# Fitting a helical minibinder to a glutathione-specific gamma-glutamylcyclotransferase

A binder that covers a patch of mixed polarity must shield small nonpolar side chains without stranding the charged groups beside them. That was the problem posed by this site on the glutathione-specific gamma-glutamylcyclotransferase of Methyloceanibacter, where a helix bearing alanines and glutamates lay next to loops and strands carrying histidines and charged residues. All structures and outcomes here were computed, and none was measured.

Target sequence: MWLFGYGSLMWDGWETRYGCRQRVHAVAPEHRRVFNKKSLERWGTHAQPGLTLNLAPAHEEAHRCRGIAFEFPDEHQTEIEAYLSARETCHASEIAVRLPDEAVTARTYIYDGPRLIENGLTLQERAAMILVAEGIAGSSYDYIANVRAHLDRLGVNDPAVDELWHAVAAARNGDKYE

Starting 76-residue minibinder: HKTIEEQVKEAFENYLDLINSVYELAKEAGLPFLEYGLDLIRKFKNDVKEIDPNFSEEKYADYFSELEKRVDKLSQ

In silico complex, binder last:
């Protein structure tokens, strides 16, 4: 079975527990990264929620999500799905994924629950949320900084991450951006 | 536009479905279910707090009791 990671699954080492056979760079051609999932405990609170990664439909080639595809023995599928469904609080979605030499159907976790942000929040409004939110694992600022650092180490460019990071960084530095 | 009560009911139904699905997966994989079940209940409570700014445990006690009963039954 194939699984597509676009966030912490790309770098937290989770796959080593389940006999991962391959770990390769991949593209989800129909999806883009988005910070639209509230964090109410780890990276924020109920009063000041943080924002974490999710996937949404891609409309432009430049926004297609570049992530990591993991291959596992099919005998581990139910164990992996139990773990990830509980971790991600949603059911698996099947998506098209392009590997270097082939296209596959991979499982991924796209959050669709009540922790999604309201439609119409601007880039600046999301940046303001990230600047102030702090949770038991750290600040929402530290979360996006860590995402950007990990993507950079993996050689992955993502315009949605870059755009939001720059808005957050500018707002943190005050008058640097007008 | 959904009311707060409708949103909480949907969240309850989604978490009940997740609990049942994770149970069947954990059973098939030979894994203990209880820790997953308790974690999902905690996450449901956090979602209800997000939906309803006037949250109290008493207000939603029937939903919490139902999920707790379900997890307890499935963990036997």
């Amino acid at each position: 079975m194939w699984l597509f990671g676009y966030g912490s699954l790309m770098w937290d080492g989770w796959e080593t527990r389940y006999g991962c056979r391959q770990r390769v760079h991949a593209v989800a051609p129909e999806h883009r990264r988005v910070f639209n999932k509230k964090s109410l405990e780890r990276w924020g609170t109920h009063a000041q929620p943080g924002l974490t990664l999710n996937l949404a439909p891609a409309h432009e080639e430049a926004h297609r999500c570049r992530g990591i595809a993991f291959e596992f023995p099919d005998e581990h599928q139910t164990e992996i799905e139990a773990y990830l469904s509980a971790r991600e609080t949603c059911h698996a979605s099947e998506i098209a994924v392009r590997l270097p030499d082939e296209a596959v159907t991979a499982r991924t976790y796209i959050y669709d629950g009540p922790r999604l942000i309201e439609n119409g929040l601007t880039l600046q409004e999301r940046a303001a949320m990230i600047l102030v939110a702090e949770g038991i694992a750290g600040s929402s600022y530290d979360y996006i900084a860590n995402v950007r650092a990990h993507l950079d180490r993996l050689g992955v460019n993502d315009p949605a991450v870059d755009e939001l990071w720059h808005a957050v960084a500018a707002a943190r530095n005050g008058d640097k951006y007008e | 536009h959904k009311t707060i009560e409708e949103q909480v009911k949907e969240a309850f139904e989604n978490y009940l479905d997740l609990i049942n699905s994770v149970y069947e997966l954990a059973k098939e994989a030979g894994l203990p279910f209880l820790e997953y079940g308790l974690d999902l209940i905690r996450k449901f409570k956090n979602d209800v707090k997000e939906i309803d700014p006037n949250f109290s445990e008493e207000k939603y006690a029937d939903y919490f009791s139902e999920l707790e009963k379900r997890v307890d039954k499935l963990s036997q």

In the starting model, the binder's first helix lay against the target's T78 to A82 and T89 to H91. Its second helix reached from the target's Y83 and A86 to K38, E41 and R115. Each trial made one or more swaps in the binder and was compared with the baseline, the best design up to that point.

## Trial 1: V22D

Binder V22, in the first helix, only grazed the target's A82, S85 and A86. Aspartate in its place was inferior by the score. No reliable pose emerged, perhaps because a carboxylate would give up water beside these small residues without gaining a positive partner.

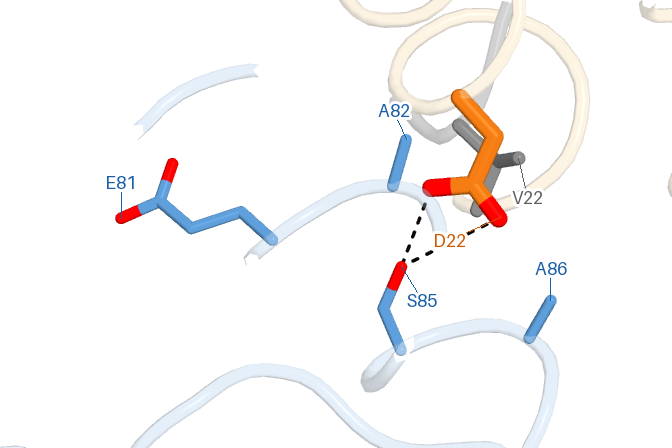
V22D near target E81, A82, S85 and A86, with the old side chain in gray, the new in orange and target residues in blue. Dashes in these pictures mark polar contacts in a single prediction; the text follows the consensus of the predictions, so the two can differ.

## Trial 2: L18M

The first helix's L18 rested on the target's T89, C90 and H91. With methionine there, the score was essentially unchanged, and leucine stayed. M18 kept C90 and H91 and traded T89 for S85, suggesting that a flexible nonpolar chain of similar size could do the same job.

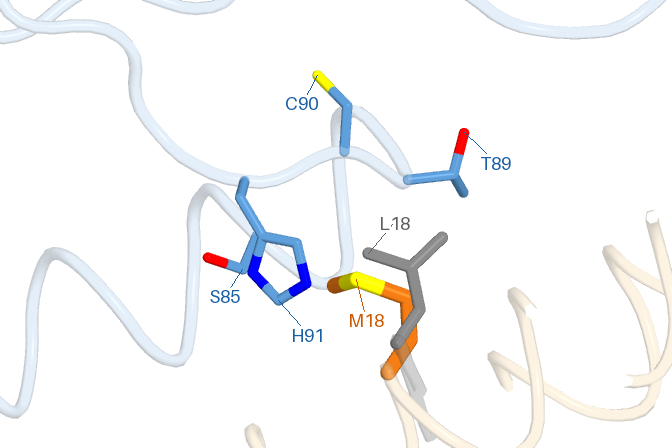
L18M with target S85, T89, C90 and H91.

## Trial 3: E50D

In the second helix, E50 lay against the target's K38 and L40 and formed a salt bridge with K38. Shortening it to aspartate proved superior by the score, and this design became the baseline.

D50 made the same contacts, so they did not explain the gain. Possibly the shorter chain, with one less rotatable bond, held its charge in place more easily.

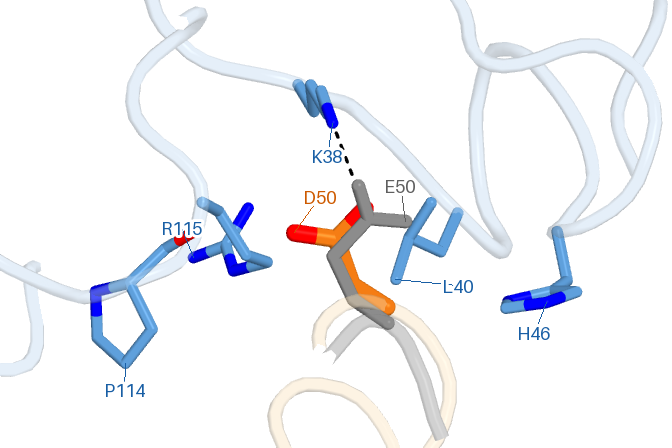
E50D with target K38, L40, H46, P114 and R115.

## Trial 4: L18F

Phenylalanine replaced binder L18, which sat against the target's T89, C90 and H91. By the score, the variant was far inferior. It could not be docked with confidence, and a likely reason was that a broad, rigid ring could not adapt to this surface as leucine and methionine had.

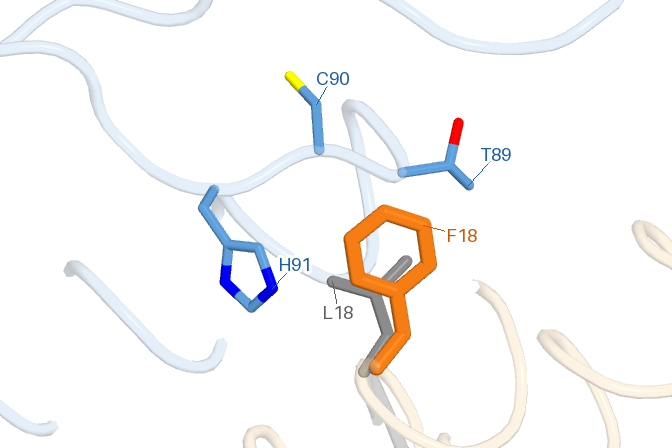
L18F beside target T89, C90 and H91.

## Trial 5: D17E

D17, in the first helix, hydrogen-bonded to the target's H91. Lengthening it to glutamate gave a design inferior by the score. The hydrogen bond survived, but the neighboring binder L18 lost contact with target C90. Accommodating the longer chain may have disturbed the local packing.

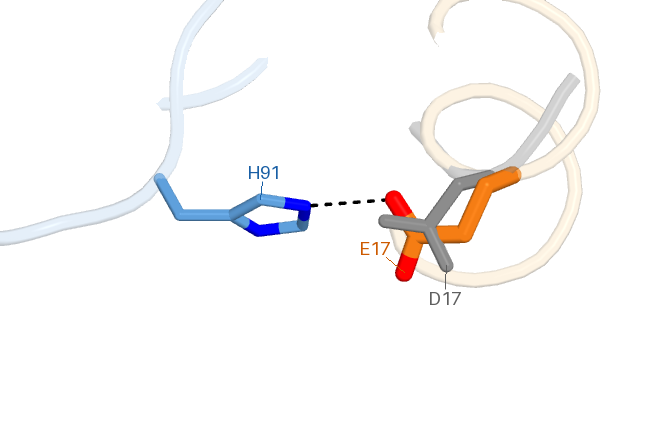
D17E and target H91.

## Trial 6: L18P

This swap put proline in place of the leucine that covered the target's T89, C90 and H91. The score marked it as far inferior, and its placement was uncertain. Proline lacks the backbone NH that a helix needs and has little reach, so it probably cost both helical structure and packing.

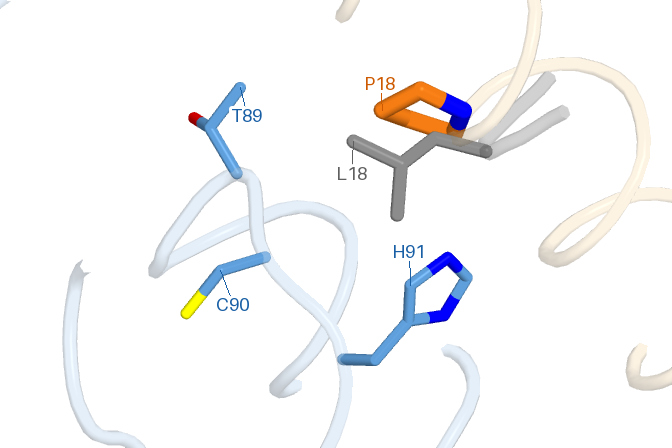
L18P beside target T89, C90 and H91.

## Trial 7: S21D

The first helix's S21 made only glancing contact with the target's H91. The aspartate variant came out inferior by the score. D21 did pack against H91, but binder D17 lost its hydrogen bond to that histidine, and binder D47 lost contact with target P114. Two carboxylates one turn apart may have repelled each other, so that a new contact displaced an established one.

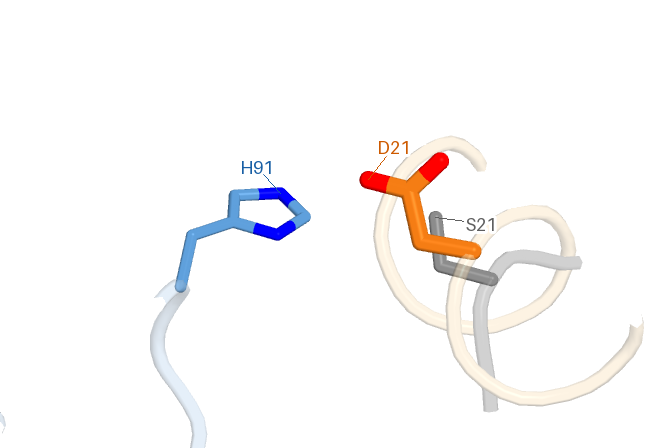
S21D and target H91.

## Trial 8: R42L

R42, in the second helix, formed a salt bridge with the target's E41. Changing it to leucine left the score about level, and arginine was retained. L42 had no consistent contact with the target, which suggested that the bridge contributed little. Water often competes well for such charge pairs.

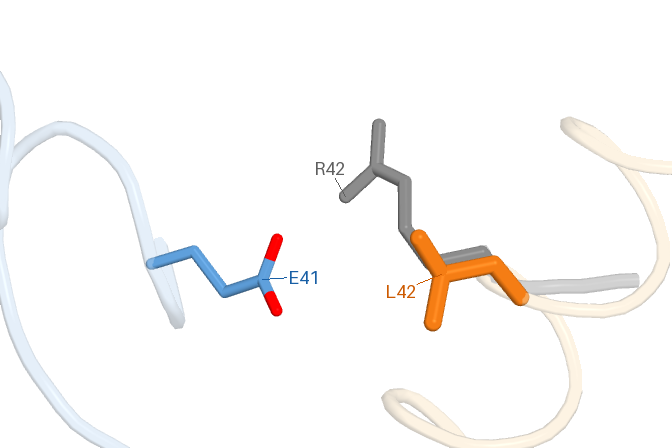
R42L and target E41.

## Trial 9: E28I and L40I

E28, in the binder's first helix, leaned on target T78, while L40, in its second, just brushed target A86 and T89. Making both isoleucine was inferior by the score.

I28 still met T78, and I40 skimmed only A86. Beta-branched side chains suit helices less well than glutamate or leucine, which may have mattered, but the loss could not be assigned to either swap.

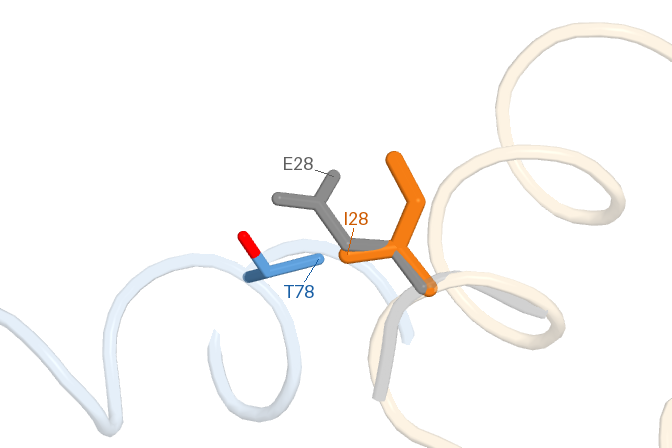
E28I and target T78.

## Trial 10: L25K

L25, in the first helix, packed against the target's T78, E81 and A82. Lysine here was far superior by the score, and it joined D50 in the new baseline.

K25 touched the same three residues. Its hydrocarbon stem could plausibly stand in for leucine while its tip brought positive charge near the target's acidic E79 and E81. No salt bridge appeared in the model, so the electrostatic benefit remained an inference.

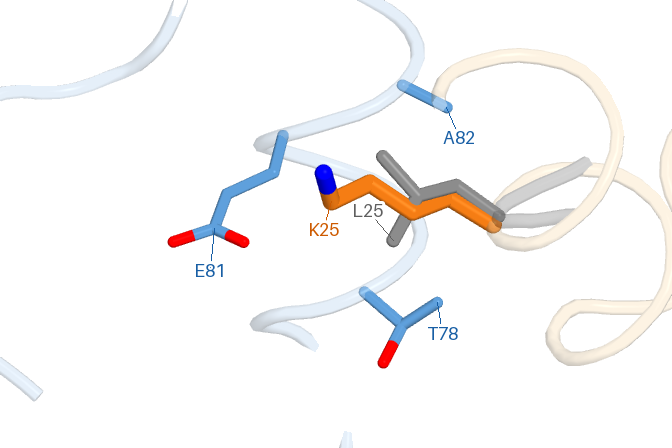
L25K with target T78, E81 and A82.

## Trial 11: L31N

L31, in the loop after the first helix, contacted the target's E79. Asparagine made no real difference to the score and was not adopted.

N31 had no lasting target contact, but its surroundings adjusted. Binder E28 gained a hydrogen bond to target T78, and binder F33 reached target E79 and A82. Meanwhile, binder V22 and A29 lost target S85 and E79, respectively. These gains and losses may have cancelled.

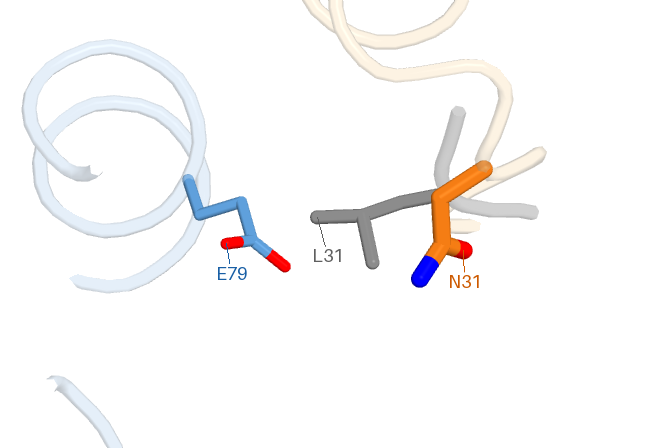
L31N and target E79.

## Trial 12: R42Y and D50S

Binder R42 and D50 formed salt bridges with target E41 and K38, respectively, and D50 also touched target L40. Replacing them with tyrosine and serine produced a design far inferior by the score, with no dependable pose.

Since R42L had been tolerated, suspicion fell on losing the charge at position 50. The tyrosine could also have interfered, however, and neither swap was tested alone.

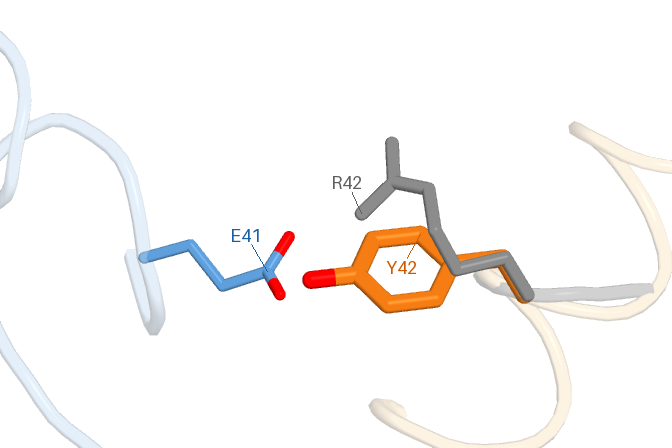
R42Y near target E41, with the variant laid onto the earlier design's pose.

## Trial 13: L18H

In this baseline, binder L18 lay on the target's T89 and C90. Histidine was far inferior by the score and left the binding mode unresolved. Together with the phenylalanine, proline and methionine results, this suggested a need for a flexible, nonpolar chain that suits a helix.

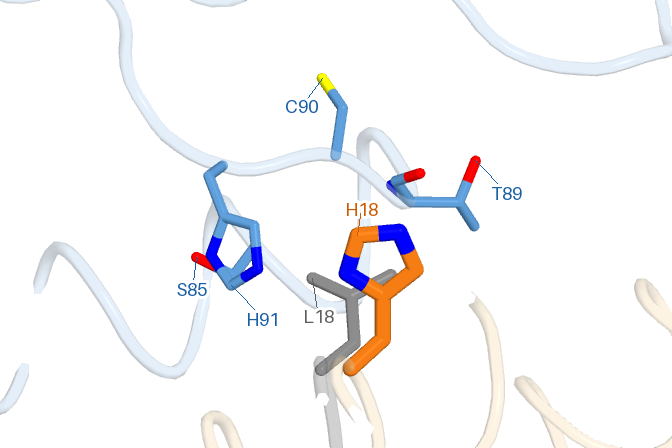
L18H with target S85, T89, C90 and H91.

## Trial 14: L31I and Y36F

The binder's loop residue L31 touched target E79, and Y36, in the second helix, covered target Y83 and A86. Isoleucine and phenylalanine together were superior by the score, and both entered the baseline.

I31 kept E79, while F36 added target A82 to the tyrosine's contacts. Binder V22 also gained packing against target A86. Removing the hydroxyl may have allowed a closer nonpolar fit over the two alanines, although the credit belonged to the pair of swaps.

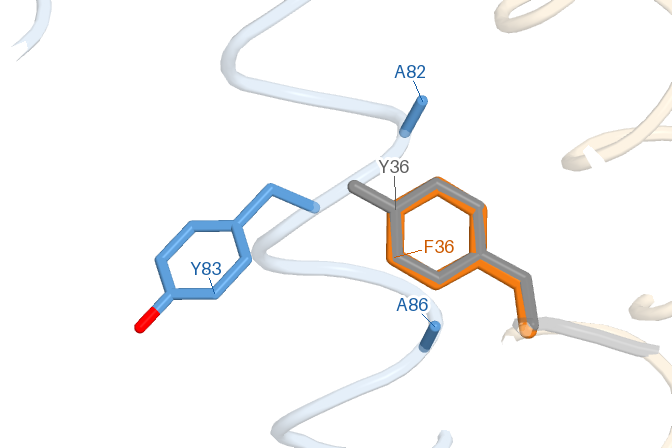
Y36F with target A82, Y83 and A86.

## Trial 15: K25D

Aspartate replaced binder K25, which lay across the target's T78, E81 and A82. The result was far inferior by the score.

The pose shifted, and D25 made no stable target contact. Binder V22 lost target S85 and A86, and binder N46 lost a backbone hydrogen bond to target H46. A short, negative side chain probably both failed to reach the surface and was repelled by its glutamates.

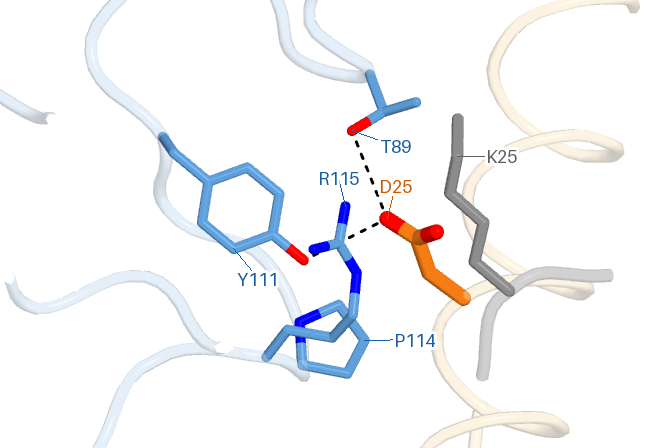
K25D with target T89, Y111, P114 and R115, showing the old binder laid onto the new pose.

## Trial 16: K25G

Here the lysine spanning the target's T78, E81 and A82 was cut back to glycine. The score placed this variant far below the baseline. G25 scarcely reached T78 and A82. Glycine offers neither packing surface nor charge and also tends to destabilize helices, so any of these could have contributed.

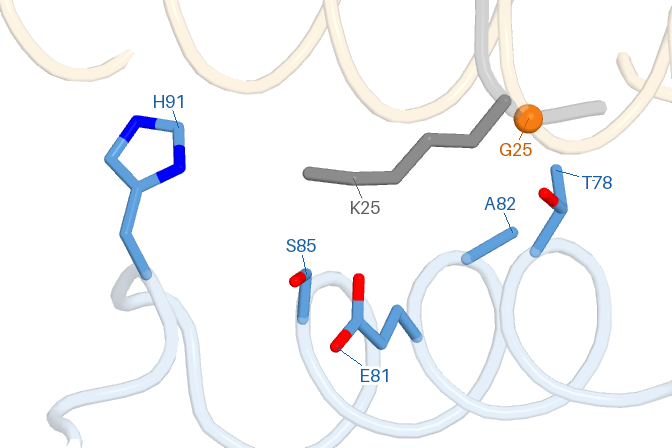
K25G with target T78, E81, A82, S85 and H91.

## The resulting design

The best design came from trial 14 and carried L25K, L31I, Y36F and E50D. It was far superior to the start by the score, and its interface was predicted with confidence.

Final sequence: HKTIEEQVKEAFENYLDLINSVYEKAKEAGIPFLEFGLDLIRKFKNDVKDIDPNFSEEKYADYFSELEKRVDKLSQ

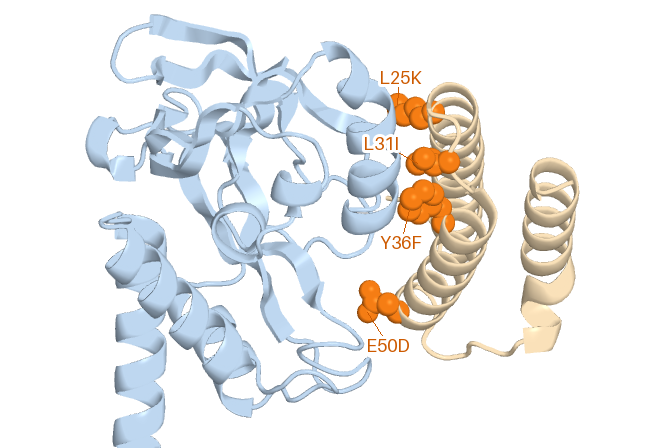
The final complex, with the target in pale blue, the binder in pale orange and the side chains that differ from the start as orange spheres.

## What the predictions favor at this site

Against the target's acidic helix, the predictions favored lysine at binder position 25, apparently for its length and positive charge. Leucine did much less well, and aspartate and glycine were both far inferior to lysine. Over target A82, Y83 and A86, they favored phenylalanine at binder position 36, tested only together with isoleucine at 31. Valine at binder position 22 was preferred to aspartate beside the same patch.

At target T89 to H91, the models called for leucine or methionine at binder position 18 and disfavored phenylalanine, histidine and proline. Aspartate at binder position 17 suited H91 better than glutamate did, and a second acid at 21 was best avoided.

Along the binder's second helix, aspartate at 50 was the preferred partner for target K38, whereas the salt bridge from R42 to target E41 appeared dispensable. Binder K43 hydrogen-bonded to the backbone of target A86 and R87, and binder D47 paired with target R115, but neither was varied. Overall, the predictions favored flexible nonpolar packing near C90, aromatic cover over the alanines, and charges that complemented their surroundings.